Biochemist: One lysine on this target draws three acidic side chains from a single small binder, and that makes it the landmark of the site. The target is the large ribosomal subunit protein uL11 from Gemmatimonas aurantiaca, and the binder is a 75-residue minibinder.
Target sequence: MAKKVTGFVKLQIPAGKANPAPPVGTALGPQGINIMGFCKEFNARTQGGDMIIPVEVTIYADKSFTFILKTPPAAELIKKELGVERGSGQPNKVKVGTITRAQLEKIATTKMPDLNCESMESAVAMIAGAARSMGITVKD
Starting binder sequence: QRLYDLDLPEGAAGDYREFMGMAKLYRDNEGIFVRQARYFVEEILREFPDWRDPRGFTDEELVERFLEVYRAIVA

Predicted starting complex, target first:
């Protein structure tokens, strides 16, 4: 499809609780898209969740839209999982923690919507790479 | 005719309430509200394909009824 992008909006919406009131309506109304249609799609894709979800909405010239659901950066999820306040300034020399395969799978499951990968194994490898870059040892 | 008199499909009342909440949000921009009203009619017909207004209103006539309520709210 060769649709021309005419707008881009970033929002943060509680999972399952999108509605046309501010800030959603005030951000999307001027873009001319179907606000309630967006809310219904977002709520359907986020039902059962309890987190505030970052979302990136792309608007096209024909007033259609797509959106991508985001999660916190992998580094933030890794720090939260391990209780580490910050990564190493010298990740090759100074290690700040250890992460297990099970922890990587948990984070990968959370990050899967944001990752450009085909499988859980690929997602786990990407998260492991992020952990290593912060000075975290990956334990098999 | 008041909007409570519209025979909306069962299950559409909540959506209708959220849609009409946009009237105050766009009190200074009827054009944005009209666009949302057209979407709302399309959505009702898509989600409830067997529903018809018992008075036989067209899509545009339904939009005009929503506009009557909008104008009363923002007046």
């Amino acid at each position: 499809m060769a649709k021309k992008v005419t707008g881009f909006v970033k929002l943060q919406i509680p999972a399952g609780k999108a509605n046309p009131a501010p800030p959603v309506g005030t951000a999307l109304g001027p873009q001319g898209i179907n606000i309630m249609g967006f809310c219904k799609e977002f709520n359907a894709r986020t039902q059962g969740g309890d987190m505030i979800i970052p979302v990136e909405v792309t608007i096209y010239a024909d007033k259609s839209f797509t959106f991508i659901l985001k999660t916190p950066p992998a580094a933030e999820l890794i720090k939260k999982e391990l209780g580490v306040e910050r990564g190493s300034g010298q990740p090759n020399k100074v290690k700040v923690g250890t992460i297990t395969r099970a922890q990587l799978e948990k984070i990968a499951t959370t990050k899967m919507p944001d990752l450009n990968c085909e499988s859980m194994e690929s997602a786990v490898a990407m998260i492991a790479g992020a952990a290593r870059s912060m000075g975290i040892t990956v334990k098999d | 005719q008041r909007l409570y008199d519209l025979d909306l499909p069962e299950g559409a009342a909540g959506d209708y309430r959220e849609f009409m909440g946009m009237a105050k949000l766009y009190r200074d921009n009827e054009g944005i509200f009209v666009r949302q009203a057209r979407y709302f009619v399309e959505e009702i017909l898509r989600e409830f394909p067997d529903w018809r207004d018992p008075r036989g209103f067209t899509d545009e006539e339904l939009v005009e009824r929503f506009l009557e309520v909008y104008r009363a709210i923002v007046a």
The lysine is the target's K40, and the binder's D15, E43 and E47 all form salt bridges with it. What else holds the two together?

Structural biologist: Two binder helices. On the first, M22 and L25 meet the target's prolines P20 and P22 and the start of its helix, while Y26 reaches G29 and I35. On the second, Q36 and Y39 hydrogen-bond to the backbone of the target's loop around G32 to I35. Keep in mind that the structures are modelled and every verdict on binding is a computed forecast, not a measurement.

Biochemist: The starting design is the current lead, then. Take R35E, on the second helix, where the binder's R35 rests against the target's G32. What does reversing the charge do?

Structural biologist: This candidate is predicted to bind worse, so R35 stays. E35 still rests against the target's G32, and the contacts don't explain the drop.

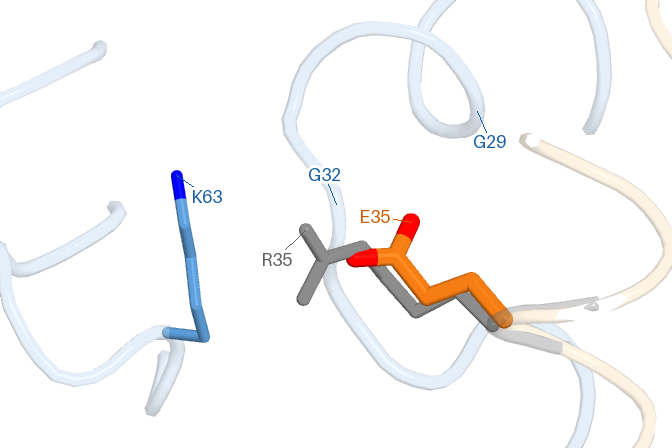
R35E in close-up, with the old side chain gray, the new one orange and the target's G29, G32 and K63 blue. Dashes in these pictures mark polar contacts in a single prediction; only those that persist from model to model count as bonds in the text.

Biochemist: Next is F19W on the first helix. The binder's F19 lies against the target's M36, and tryptophan is also aromatic, only bigger.

Structural biologist: It scores below the current lead and is dropped. W19 keeps the contact with the target's M36, and the binder's I32 gains P30, but E43 no longer lies against K40, though its salt bridge remains. Perhaps the larger ring fits less easily here.

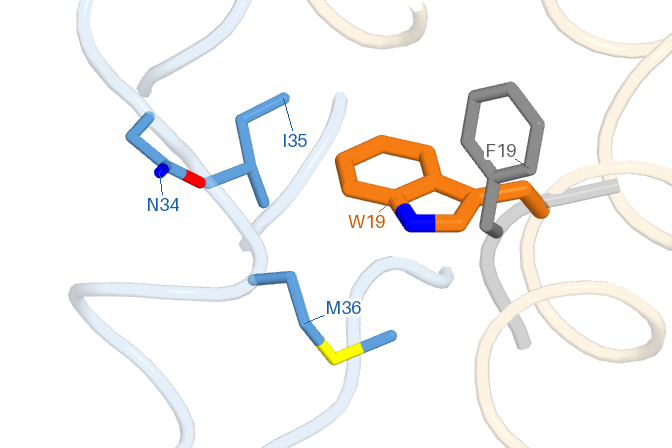
F19W beside the target's N34, I35 and M36.

Biochemist: Now a pair, L25H with E43I. The binder's L25 sits among the target's P22, G25 and T26, and E43 both touches K40 and pairs with its charge.

Structural biologist: Together they are predicted to destabilize the complex severely, and neither is kept. The model gives no trustworthy placement, so there are no new contacts to read. One replacement puts a polar ring in a largely nonpolar spot and the other removes a charge facing a lysine; either might hurt, and the pair can't say which does.

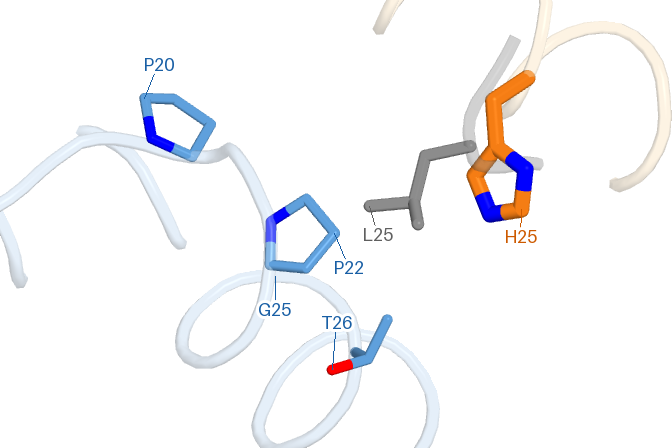
L25H laid onto the earlier design's pose, with the target's P20, P22, G25 and T26.

Biochemist: P54R is in a binder loop, and P54 has no steady contact with the target. Does it matter at all?

Structural biologist: It does in the prediction: the candidate scores above the current lead and replaces it, so R54 is carried forward. Yet R54 has no steady target contact either, and the modelled interface offers no reason for the gain.

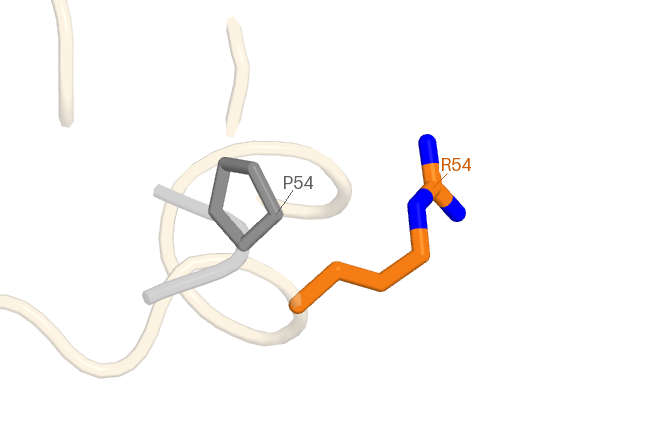
P54R, with the old binder laid onto the new pose and no target residue close enough to be drawn.

Biochemist: Back to the interface, with Q36I. The binder's Q36 side chain hydrogen-bonds to the backbone of the target's I33 and I35 and also lies against I35. Could a greasy side chain do as well beside an isoleucine?

Structural biologist: The prediction is much worse binding, and Q36 is retained. The complex can't be placed reliably, so the new contacts are unknown. A likely reason is that isoleucine's side chain can't hydrogen-bond to that backbone.

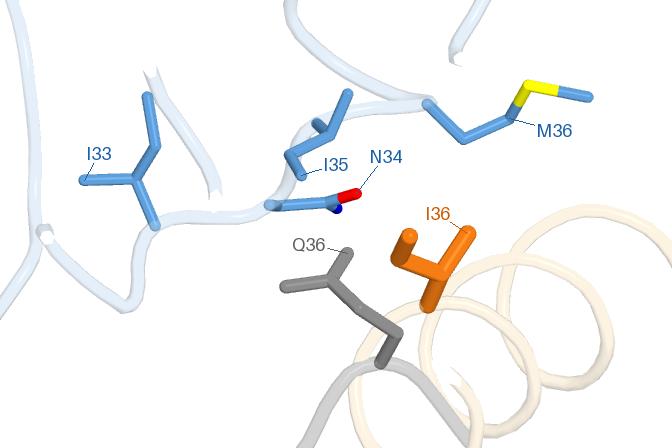
Q36I near the target's I33, N34, I35 and M36.

Biochemist: What about F40I on the same helix? In the current lead, the binder's F40 only grazes the target's M36.

Structural biologist: Despite that light contact, F40I is predicted to destabilize the complex by a wide margin, so F40 stays. I40 actually sits more firmly against the target's M36. Elsewhere the binder's M22 trades M36 for A21, I32 gains P30, L25 loses G25 and Y26 loses G29. The smaller, non-aromatic side chain may let the surrounding contacts shift.

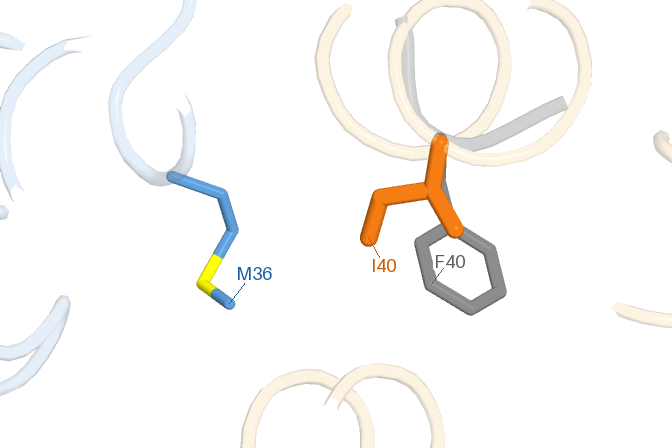
F40I and the target's M36.

Biochemist: Here is Q36 again, this time as Q36F. The same two backbone hydrogen bonds and the contact with the target's I35 are at stake, but phenylalanine offers a broad ring.

Structural biologist: It falls far below the current lead and is set aside. No pose is dependable enough to show what F36 touches. Like isoleucine, phenylalanine has no polar group to replace the glutamine's hydrogen bonds, which probably counts against it.

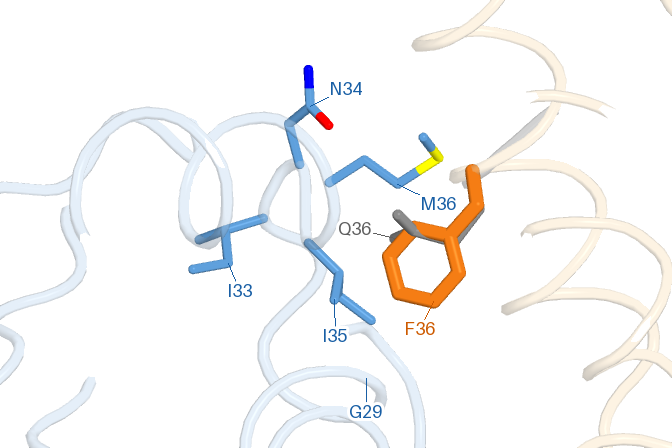
Q36F laid onto the earlier design's pose, with the target's G29, I33, N34, I35 and M36.

Biochemist: Q36V would be a smaller nonpolar choice, with the same glutamine contacts to the target's I33 and I35 given up. Is size the issue?

Structural biologist: Size alone doesn't seem to be. Q36V, too, is predicted to bind far worse, and the lead is unchanged. Its placement is again uncertain, but valine shares the missing polarity of the other two, which remains the simplest inference.

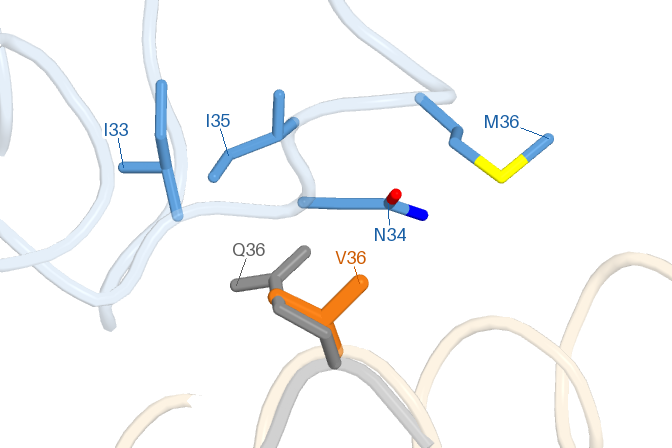
Q36V laid onto the earlier design's pose, with the target's I33, N34, I35 and M36.

Biochemist: E43D keeps the charge and shortens the side chain. In the current lead, the binder's E43 makes a salt bridge with the target's K40.

Structural biologist: This one is predicted to stabilize the complex, and D43 joins R54 in the new lead. D43 gives up the salt bridge and hydrogen-bonds to the target's N34 instead, while the binder's E18 loses its contact with M36. The shorter acid may simply suit N34 better.

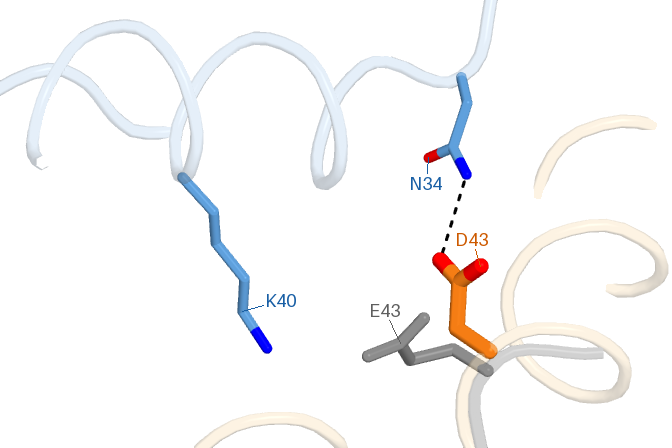
E43D between the target's N34 and K40.

Biochemist: F40P returns to the phenylalanine that just brushes the target's M36. What happens with proline in the middle of a helix?

Structural biologist: Its score lands far below the current lead's, and F40 is kept. The model is unsure where the binder sits, so P40's contacts can't be read. Proline tends to break helices, and it also lacks the aromatic ring; either could contribute.

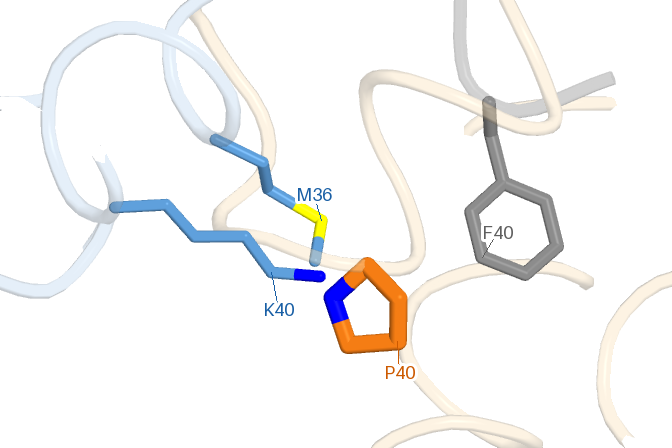
F40P laid onto the earlier design's pose, with the target's M36 and K40.

Biochemist: Then Y39S. The binder's Y39 side chain hydrogen-bonds to the backbone of the target's G32 and lies against I33 and N34. Serine keeps a hydroxyl but loses the ring.

Structural biologist: A hydroxyl isn't enough, by this prediction: binding is expected to be much worse, and Y39 remains. The pose is too uncertain to list contacts for S39. Serine is probably too small to fill the tyrosine's place.

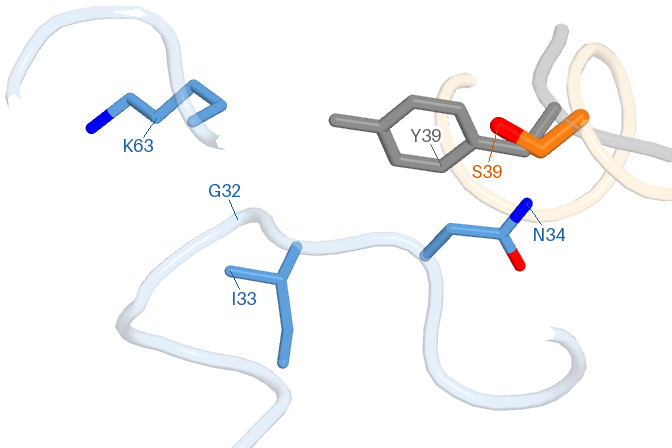
Y39S near the target's G32, I33, N34 and K63.

Biochemist: The same Y39S now comes with I32N. The binder's I32 touches the target's G29, and Y39 has the contacts just described.

Structural biologist: The pair is predicted to destabilize the complex badly, and the lead stands. There is no reliable pose here either. Since Y39S alone already does this much damage, the result says little about I32N.

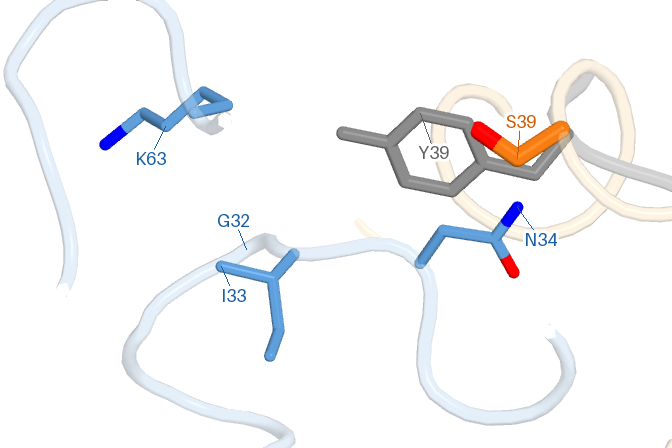
Y39S, from the pair with I32N, near the target's G32, I33, N34 and K63.

Biochemist: Another pair: K24L and Y26F, both on the first helix. The binder's K24 has no steady target contact. Y26 hydrogen-bonds to the backbone of the target's G25 and rests against G29 and I35, so phenylalanine would forfeit that hydrogen bond.

Structural biologist: Even so, the candidate is predicted to bind better, and L24 and F26 are both carried forward. F26 keeps the target's G29 and I35, and L24 still has no steady contact. The binder's M22 gains I35, L25 gains T26 and I32 gains P30. Those added contacts may outweigh the lost hydrogen bond, but the credit can't be split between the two replacements.

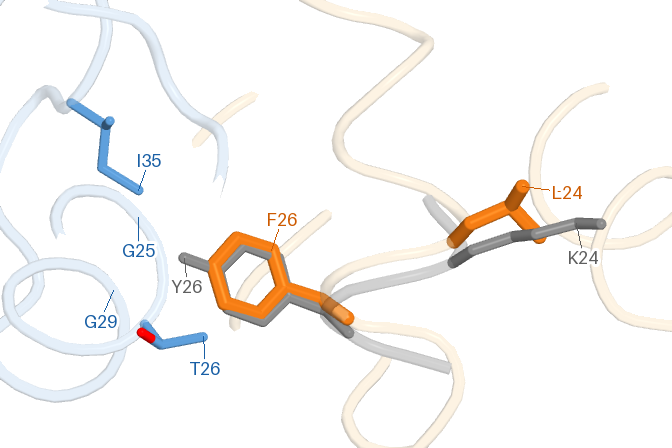
K24L and Y26F with the target's G25, T26, G29 and I35.

Biochemist: With F26 in place, consider F19L and F26L together. The binder's F19 now only skims the target's M36, while F26 lies against G29 and I35.

Structural biologist: That candidate scores far below the current lead, and both phenylalanines stay. L19 skims M36 just as before, but L26 has no steady target contact. The binder's D15 also loses M36, M22 loses I35 and L25 loses G25. Losing the ring at position 26 is a plausible cause, though the pair doesn't isolate it.

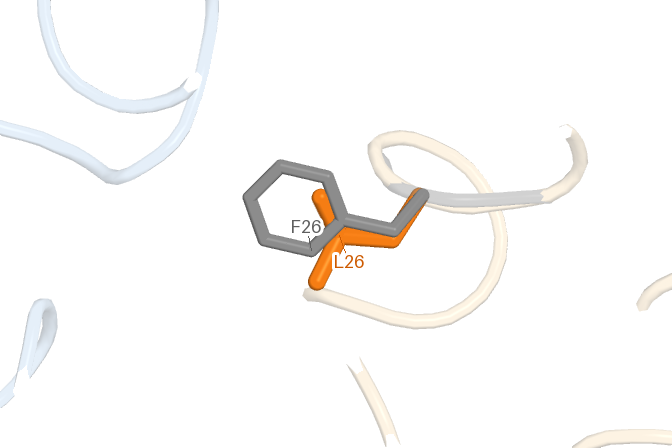
F26L, with the old binder laid onto the new pose and no target residue close enough to be drawn.

Biochemist: Y39T is a little larger than serine and also has a hydroxyl. The binder's Y39 still has its hydrogen bond to the target's G32 backbone and its contacts with I33 and N34.

Structural biologist: It is predicted to bind worse, though the drop is not as drastic as serine's against the earlier lead. Y39 stays. T39 keeps the target's N34 but loses I33 and the hydrogen bond to G32, as might be expected of a smaller side chain with no ring.

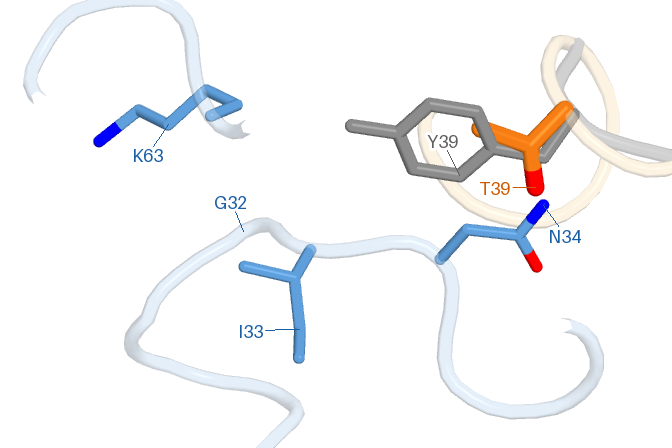
Y39T near the target's G32, I33, N34 and K63.

Biochemist: Does Q36I fare differently in this newer lead? The binder's Q36 still makes its hydrogen bonds to the backbone of the target's I33 and I35.

Structural biologist: No, it is again predicted to destabilize the complex strongly, and Q36 is kept. The placement is unreliable once more, and the missing polar group remains the likely reason.

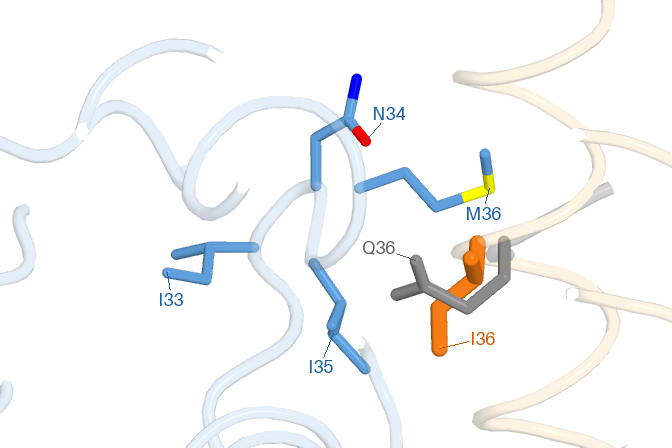
Q36I laid onto the earlier design's pose, with the target's I33, N34, I35 and M36.

Biochemist: And Q36D, which is polar? The same contacts with the target's I33 and I35 are in play.

Structural biologist: Polarity doesn't rescue it: Q36D is predicted to bind far worse, and the lead is unchanged. D36 has no dependable pose. Aspartate is shorter than glutamine and carries a charge, so it may be a poor stand-in.

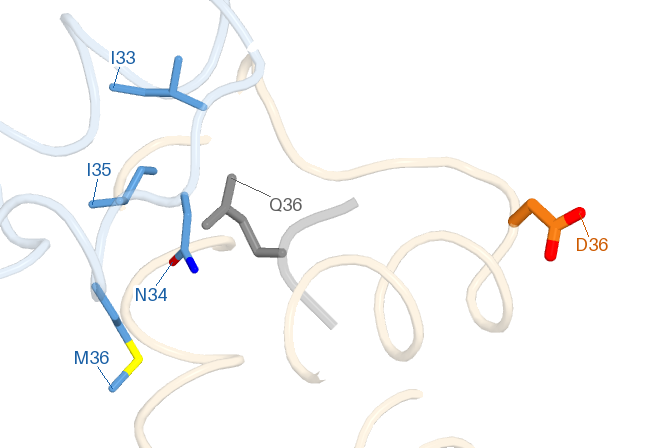
Q36D laid onto the earlier design's pose, with the target's I33, N34, I35 and M36.

Biochemist: So which design comes out on top?

Structural biologist: The one carrying P54R, E43D, K24L and Y26F, which is predicted to bind far better than the starting design.
Final binder sequence: QRLYDLDLPEGAAGDYREFMGMALLFRDNEGIFVRQARYFVEDILREFPDWRDRRGFTDEELVERFLEVYRAIVA

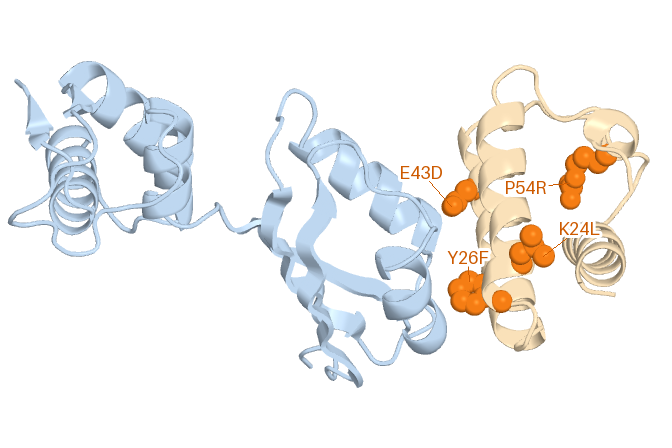
The whole final complex, with the target pale blue, the binder pale orange and the side chains that differ from the start shown as orange spheres.

Biochemist: What does this target want from a binder?

Structural biologist: The predictions favor, above all, a glutamine at binder position 36 for the backbone of the target's I33 and I35. Isoleucine, valine, phenylalanine and aspartate all fare much worse there. Position 39 favors tyrosine, whose ring and hydroxyl serve G32, I33 and N34; serine and threonine both lose out.

Biochemist: And the other positions?

Structural biologist: F40 is worth keeping despite its light contact, since isoleucine and proline both cost a lot. At 19, phenylalanine is preferred to tryptophan, while leucine is tested only in a pair. An aromatic at 26 looks right for G29 and I35, though its evidence also comes from pairs. L25 suits the nonpolar patch by P22, but histidine there is never tried alone.

Biochemist: What about charge?

Structural biologist: At 43, aspartate is favored over glutamate, reaching N34, while D15 still pairs with K40. Arginine is preferred to glutamate at 35, for reasons the contacts don't show. The things to avoid are losing the polar reach at 36, shrinking 39 and disturbing F40. P54R is a reminder that a predicted gain can come from outside the interface, without a visible cause.